Engineer: The target is a putative pre-16S rRNA nuclease from Chloroflexota: MARTLALDIGNRRIGAAVSDVTKLIARPLCVIDRQREDAVARVIALVAEHEADEVVVGLPLHADGNLSEQARQVQAFVEALGARLGVPIRWVDERYTTQDARRVLAEVRRRKQPDHDDAIAAAVILQRYLDERVGGARSSPAIIHRP

The starting design is an 86-residue minibinder: MITAFELFDYLRDNGYGDIDLSPNQKRQLSIILRIVNDIFKDVNPDDDVTVEMELYPTKDGNYVAIAFKFDKDGNEIDAAIFKIKQ

The predicted pose of the binder on its target:
Amino acid sequence: MARTLALDIGNRRIGAAVSDVTKLIARPLCVIDRQREDAVARVIALVAEHEADEVVVGLPLHADGNLSEQARQVQAFVEALGARLGVPIRWVDERYTTQDARRVLAEVRRRKQPDHDDAIAAAVILQRYLDERVGGARSSPAIIHRP
Amino acid sequence: MITAFELFDYLRDNGYGDIDLSPNQKRQLSIILRIVNDIFKDVNPDDDVTVEMELYPTKDGNYVAIAFKFDKDGNEIDAAIFKIKQ
């Protein structure tokens, strides 16, 4: 059984997330510091370690479909990765992220834990991909604490 | 250690009783919480960790859920994100 790996590629840091073997759950995995290590080699190692059969990457386009500067840098990383990676890389178009996905990301960022937040952002990208057809809906989250 | 069944029962009894989950969604949540428990498996009462779940309704009556694990200082140390479908 194989997993899906997801990446939220930034200029300095890459958030990584991985699915469970049933591809039902997205779990934040780690944050790669591009200044401290070879990020392409690290992703290849993560794919092997977790036995991923695909990699998913968020592509931040402008609303009009034109590439942002960040999207061009993401594409350059994905091209370098694809030259060495033995599994398909799939894009998630973030222009039309549903209201539900935006609410989840806003809650993650509100918690203000930056190192973990990048990995959670990758997990949100992964969950959306695993769902394929997330529709937007107004939400009031049910929050339950059990100390 | 908190099991997936204990977390599910707590959420049902205290957190989402007004949320109309279908029988299939309840079954999915029970199955997925067992997986989450394995992922979080070191939820130890002596470590003062807490577990929190948030549910976000989506179109067509589905939900996106996030389970969070926090340490004693309130730092988020693990998470699991999943969908439950009608």

Where does it sit?

Analyst: Its sheet lies against the target's helices around Val104, Arg111 and Asp131. Its third strand pairs with target Ala26, its second helix covers target Ile25, and its first strand runs beside the target's C-terminal tail. All structures and outcomes here are computed, and none has been checked by experiment.

Engineer: Take the best design so far as the parent, with each replacement made in the binder. What does lysine 85 to phenylalanine do?

Analyst: Predicted binding is about the same, so the parent stays. This loop lysine forms a salt bridge with target Asp131, whereas the ring rests on target Asp131 and Val134. The pose shifts and binder Lys83 also loses its bridge, so new packing may just offset lost charge pairing.

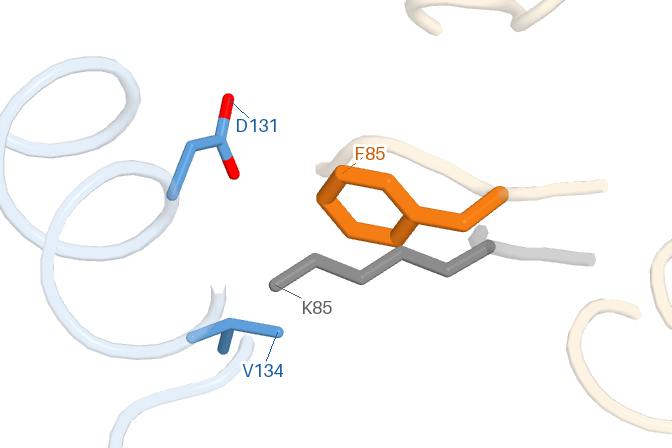
Lysine 85 to phenylalanine beside target Asp131 and Val134, with the old side chain gray, the new one orange and target residues blue. Throughout, dashed lines are the polar contacts of just the one model drawn; the description keeps to bonds found in a majority of the models.

Engineer: And valine 51 to leucine?

Analyst: The candidate is predicted to bind much as before and is not kept. The valine, in the first strand, only grazes target Arg146. The pose moves, and leucine finds no lasting contact.

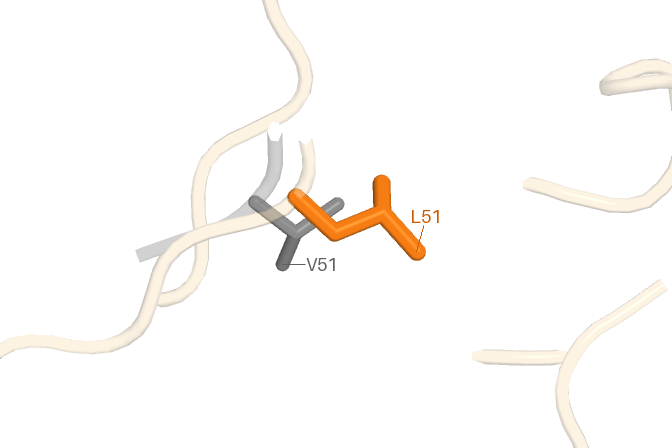
Valine 51 to leucine, with no target residue near enough to draw.

Engineer: What about glycine 15 to asparagine with glutamate 76 to leucine?

Analyst: This pair is predicted to bind better and becomes the parent. Position 15, in the first helix, has no steady target contact either way. In its loop, Leu76 lies against target Gln113 and His116 as glutamate did, but now hydrogen bonds to both through its backbone. Binder Tyr56, Val64 and Phe70 also gain packing. A better-seated loop is plausible, though neither replacement is isolated.

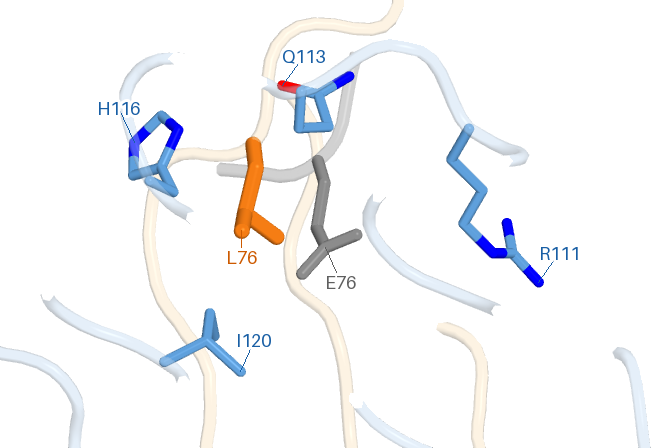
Glutamate 76 to leucine near target Arg111, Gln113, His116 and Ile120.

Engineer: Proline 57 to aspartate, together with asparagine 62 to serine?

Analyst: Predicted binding is far worse, with no reliable pose, so both are dropped. Binder Pro57, in the first strand, brushes target Asp100, Arg103 and the tail, while second-strand Asn62 has no regular partner. Losing proline's rigidity or adding charge near target Asp100 might be responsible.

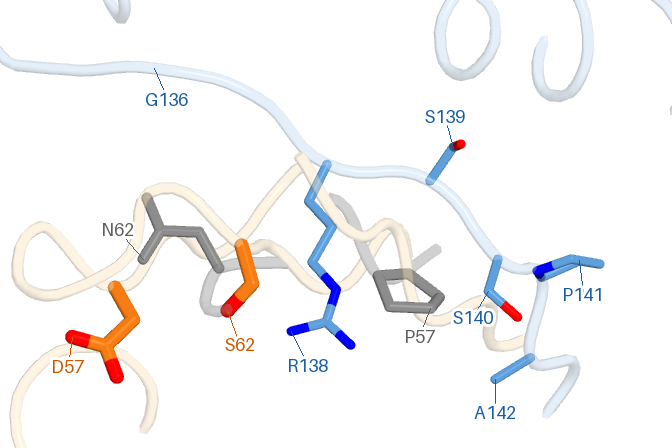
Proline 57 to aspartate and asparagine 62 to serine, laid onto the parent's pose near target Arg138, Ser139 and Ser140.

Engineer: How about isoleucine 19 to leucine, leucine 55 to tyrosine, phenylalanine 70 to methionine and aspartate 78 to glutamate?

Analyst: The set is predicted to bind far worse and is discarded. In the parent, loop residue Ile19 and the backbone of Leu55 meet target Ala142. Binder Phe70 rests on target Arg111, and binder Asp78 pairs with target Arg27. The candidate has no dependable placement to show which replacement matters.

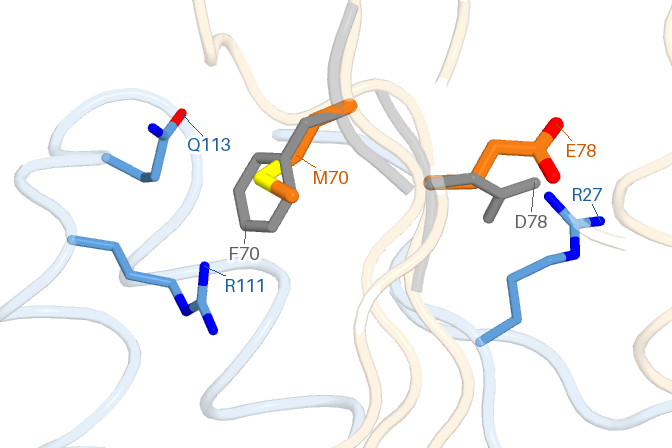
Phenylalanine 70 to methionine and aspartate 78 to glutamate near target Arg27, Arg111 and Gln113.

Engineer: What happens with lysine 85 to proline?

Analyst: It is predicted to bind far worse, leaving no trustworthy pose and the parent unchanged. Phenylalanine gives up the same bridge to target Asp131 without a net cost, so proline's constrained backbone, or its lack of substitute packing, is the likelier trouble.

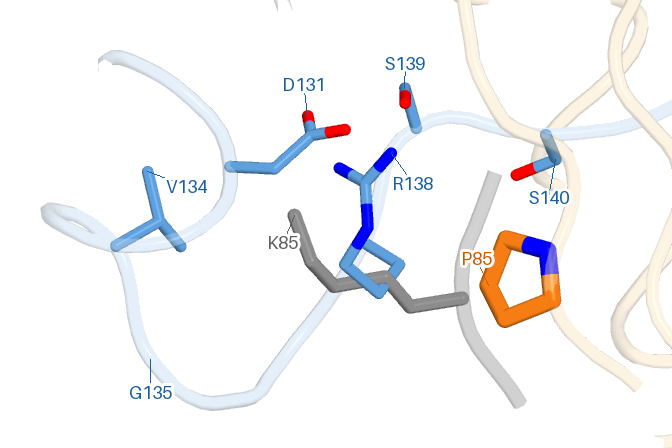
Lysine 85 to proline near target Asp131, Val134 and Gly135.

Engineer: And lysine 83 to tyrosine?

Analyst: Far worse binding is predicted, and the lysine stays. From the third strand it lies against target Asp131 and forms a salt bridge with it. Tyrosine yields no convincing complex, perhaps because a stiff, neutral ring suits this acidic spot poorly.

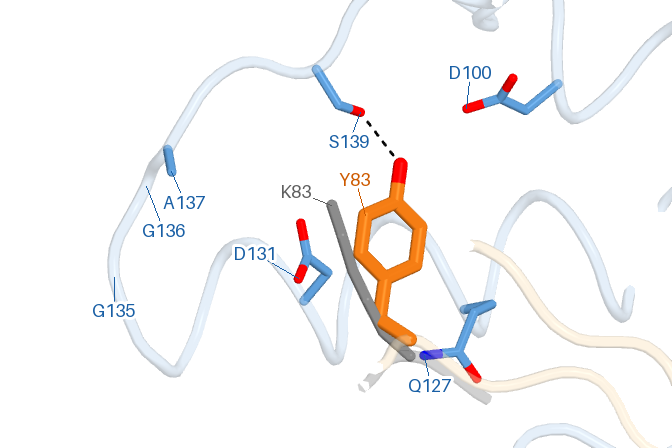
Lysine 83 to tyrosine near target Asp100, Gln127 and Asp131.

Engineer: Consider leucine 55 to valine, asparagine 62 to serine, leucine 76 to glutamate and alanine 80 to leucine.

Analyst: Together they are predicted to bind far worse and are set aside. They alter the strand paired with target Ala142, the loop on target Gln113 and His116, and a small residue beside target Ile25. No reliable pose emerges. Glutamate 76 is compatible with a pose in the starting design, so that reversal is an unconvincing explanation alone.

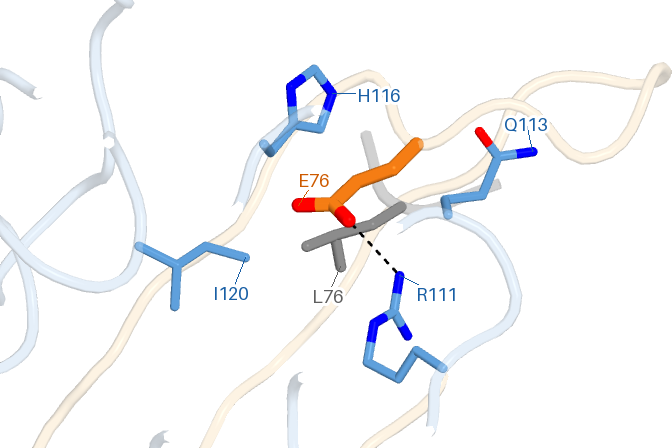
Leucine 76 to glutamate near target Arg111, Gln113 and His116.

Engineer: What of isoleucine 35 to tryptophan, valine 51 to tyrosine, methionine 53 to tyrosine and leucine 55 to threonine?

Analyst: The parent stands, as this candidate is predicted to bind far worse, with its placement unresolved. Binder Ile35, in the second helix, covers target Ile25, and the backbones of binder Met53 and Leu55 pair with target Ile144 and Ala142. So many large rings could crowd the interface or the binder's own core.

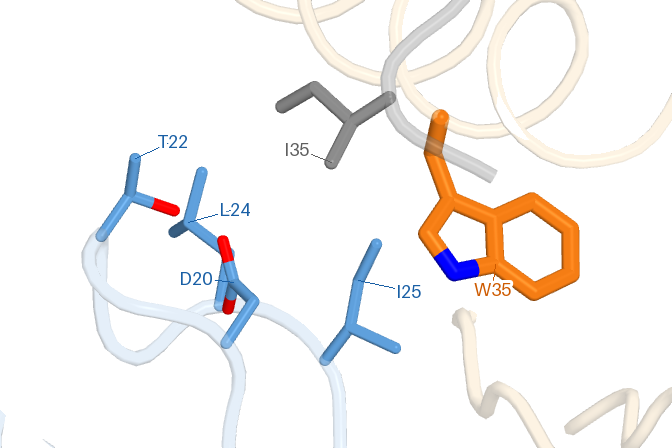
Isoleucine 35 to tryptophan, laid onto the parent's pose near target Asp20, Leu24 and Ile25.

Engineer: Glutamate 54 to aspartate?

Analyst: No real change in binding is predicted, and glutamate is retained. Either acid, on the first strand, bridges to target Arg111 while sitting near the like charge of target Glu107. The shorter one loses packing on target Ile143 and the pose shifts, suggesting that exact reach matters little here.

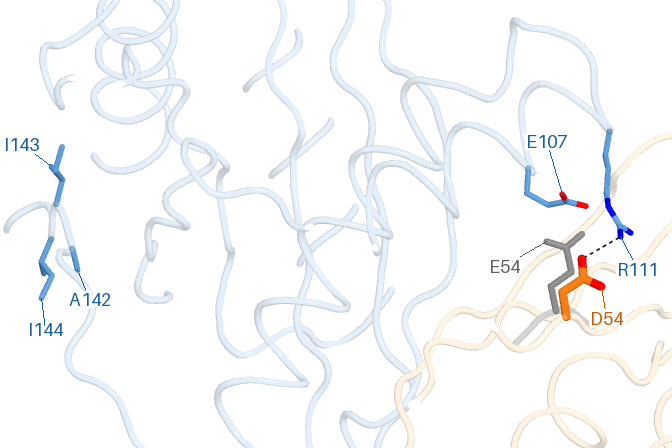
Glutamate 54 to aspartate near target Glu107, Arg111 and Ile143.

Engineer: How do isoleucine 32 to proline, glutamate 52 to asparagine, leucine 76 to arginine and phenylalanine 82 to valine fare?

Analyst: They are predicted to bind far worse, give no credible pose, and go no further. The parent's Ile32 and Phe82 both cover target Ile25, and its Glu52 bridges to target Arg111. Proline may disrupt the second helix, and arginine brings positive charge toward a basic stretch of the target, but the causes cannot be separated.

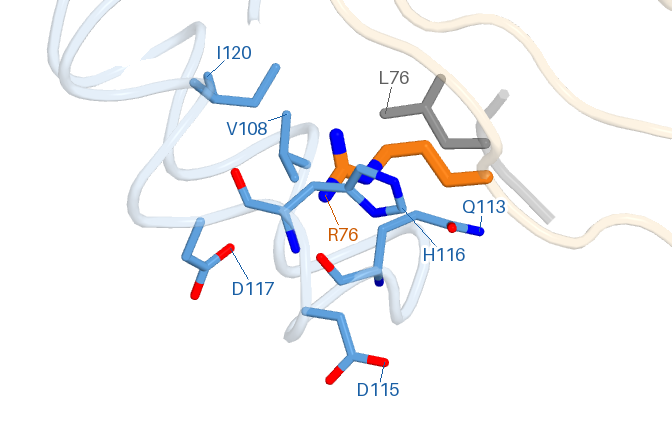
Leucine 76 to arginine, laid onto the parent's pose near target Gln113, His116 and Asp117.

Engineer: What does tyrosine 56 to tryptophan do?

Analyst: Binding is predicted to be better, making this the new parent. Both rings reach from the first strand onto target Arg103 and Val104, though tryptophan no longer touches target Pro141. The pose adjusts, and binder Lys85 gains a hydrogen bond to the backbone of target Asp131. The broader ring probably covers the valine and the arginine's carbon chain more fully.

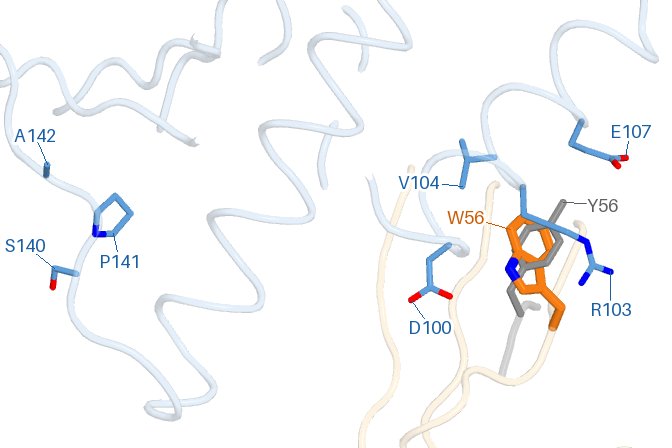
Tyrosine 56 to tryptophan near target Arg103, Val104 and Pro141.

Engineer: And tryptophan 56 to lysine with lysine 59 to arginine?

Analyst: That is predicted to bind worse, so tryptophan remains. Binder Lys56 gains a salt bridge to target Glu107 but leaves target Arg103 and Val104. Loop position 59 loses only a glancing contact with target Gln99. The charge pair seems a poor trade for aromatic packing, although the arginine may contribute.

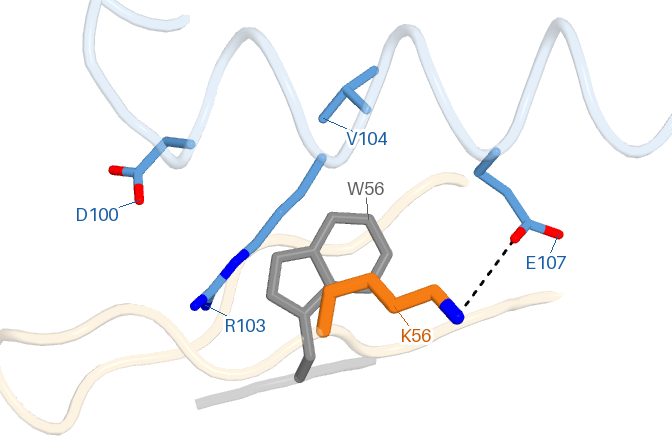
Tryptophan 56 to lysine near target Arg103, Val104 and Glu107.

Engineer: Leucine 76 to glutamine?

Analyst: The prediction is far worse binding, with no settled pose, and leucine is kept. Its packing on target Gln113 and His116 may help seat the loop. Still, the starting design holds a pose with polar glutamate here, so the contacts do not explain so large a drop.

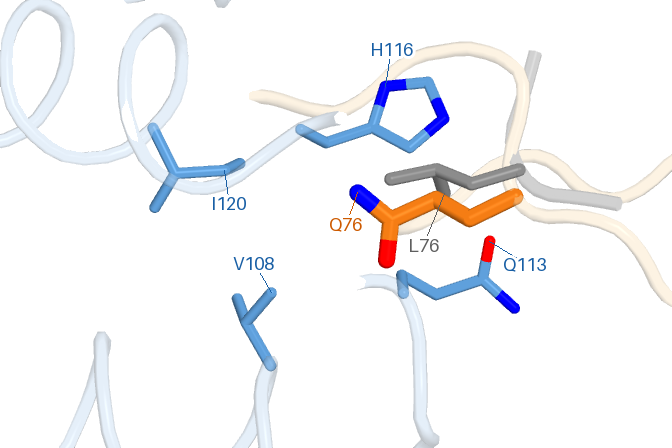
Leucine 76 to glutamine, laid onto the parent's pose near target Val108, Gln113 and His116.

Engineer: What about valine 43 to asparagine, valine 64 to arginine, alanine 79 to valine and lysine 85 to phenylalanine?

Analyst: This candidate is predicted to bind better and takes over as parent. On the second strand, Val64 simply rests on target Asp100, whereas Arg64 bridges to target Asp100 and Asp131 and lies along target Val104. Binder Phe85 trades its bridge for packing on target Asp131 and Val134, Val79 keeps alanine's contact with target Pro28, and Asn43 grazes target Arg27. Binder Trp56 gains a hydrogen bond to target Asp100, while the loop around Leu76 loses its backbone bonds. Arginine may take over the charge pairing that Lys85 gives up, but the gain belongs to the set.

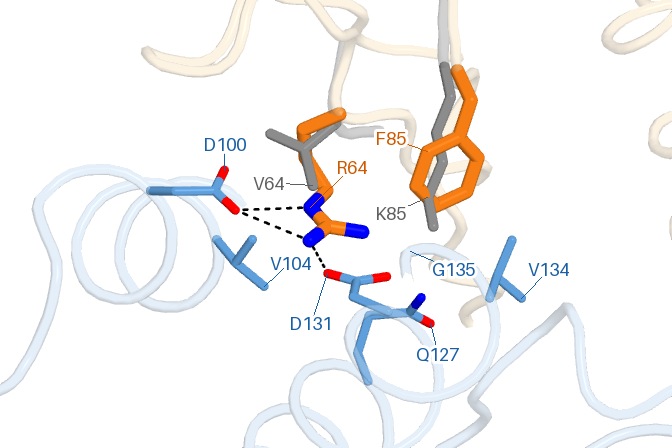
Valine 64 to arginine and lysine 85 to phenylalanine near target Asp100, Val104, Asp131 and Val134.

Engineer: And alanine 80 to leucine?

Analyst: It is predicted to bind worse and is not adopted. The third-strand alanine only skims target Ile25, Ala26 and Arg27. Leucine presses on target Ile25 and Arg27, but binder Val36 and Ile39 lose their hold on those residues, as though the added bulk wedges the helix away.

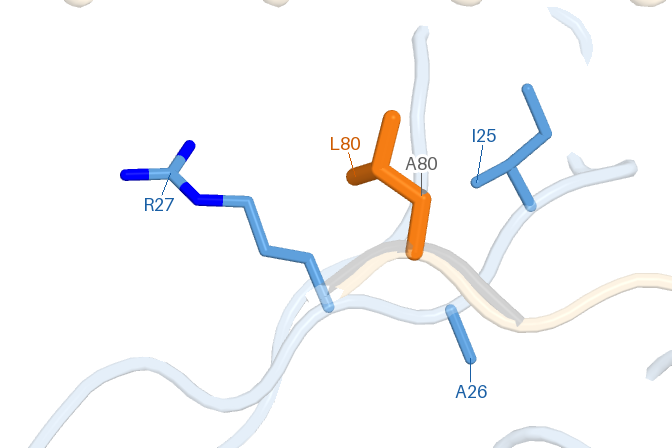
Alanine 80 to leucine beside target Ile25, Ala26 and Arg27.

Engineer: Isoleucine 81 to tyrosine?

Analyst: Predicted binding turns far worse, so isoleucine stays. Both residues pair by backbone with target Ala26 and touch target Gln127, and tyrosine also reaches target Pro28, Val104, Val108 and Ala123. The added contacts do not account for the loss. The ring may be too large, or bury its hydroxyl without a partner.

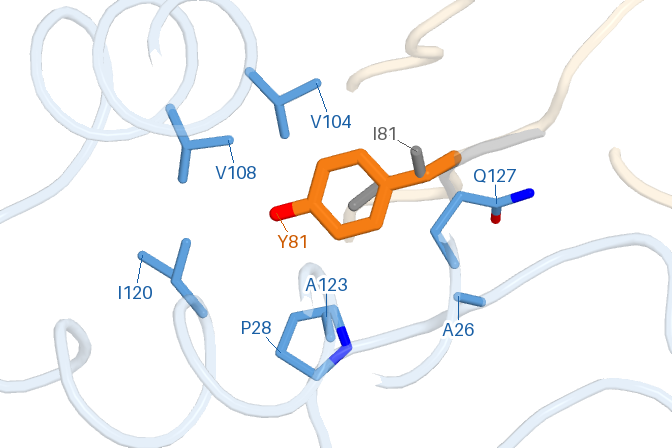
Isoleucine 81 to tyrosine among target Ala26, Pro28, Val104, Val108, Ala123 and Gln127.

Engineer: What about phenylalanine 68 to glycine with leucine 76 to glutamine?

Analyst: The pair is predicted to bind worse and is left out. Binder Phe68, on the second strand, covers target Glu107, Val108 and Arg111, and glycine gives all that up while probably loosening the sheet. Leu76 rests on target Arg111 and Lys112 in this parent, whereas Gln76 keeps the arginine contact and hydrogen bonds to target Val108, Lys112 and Gln113. Glutamine can therefore find a pose in this setting, though the new bonds do not bring a net gain.

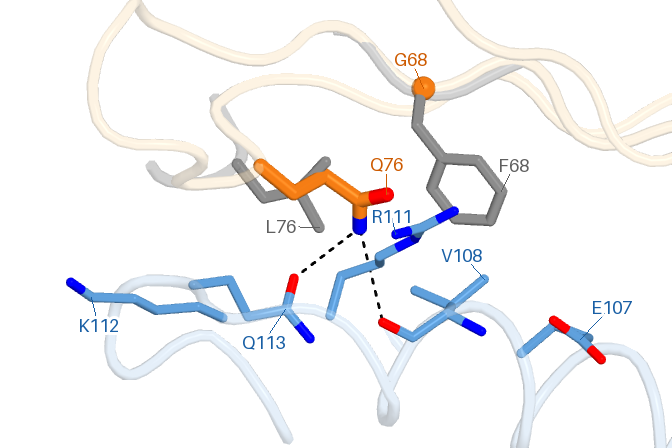
Phenylalanine 68 to glycine and leucine 76 to glutamine near target Glu107, Val108, Arg111 and Lys112.

Engineer: Which design comes out best overall?

Analyst: The one carrying Asn15, Asn43, Trp56, Arg64, Leu76, Val79 and Phe85: MITAFELFDYLRDNNYGDIDLSPNQKRQLSIILRIVNDIFKDNNPDDDVTVEMELWPTKDGNYRAIAFKFDKDGNLIDVAIFKIFQ

It is predicted to bind far better than the start, with a confidently modelled interface that no longer includes the target's tail.

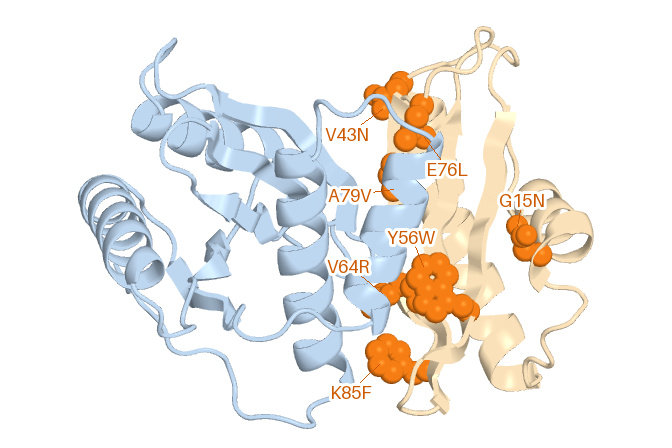
The whole final complex, with the target pale blue, the binder pale orange and the side chains that differ from the start as orange spheres.

Engineer: So what does this target want from a binder?

Analyst: The predictions favor broad nonpolar cover of the target helix from Arg103 to Arg111, supplied by the binder's Trp56, Ile66, Phe68, Phe70 and Leu76. Tryptophan at 56 has the clearest support, since it helps on its own.

Around that patch, they favor complementary charge: binder acids at 52 and 54 for target Arg111, another at 78 for target Arg27, and Arg64 between target Asp100 and Asp131. Lysine is preferred to tyrosine at binder position 83, while 85 accepts lysine or phenylalanine.

At the target's strand, the predictions favor a close fit, with binder Ile81 paired to target Ala26, a small residue at 80, and binder Ile32, Ile35, Val36 and Phe82 around target Ile25. They argue against extra bulk at 80 or 81, proline at 85, and giving up the rings at 56 or 68 even where polar contacts are gained in return.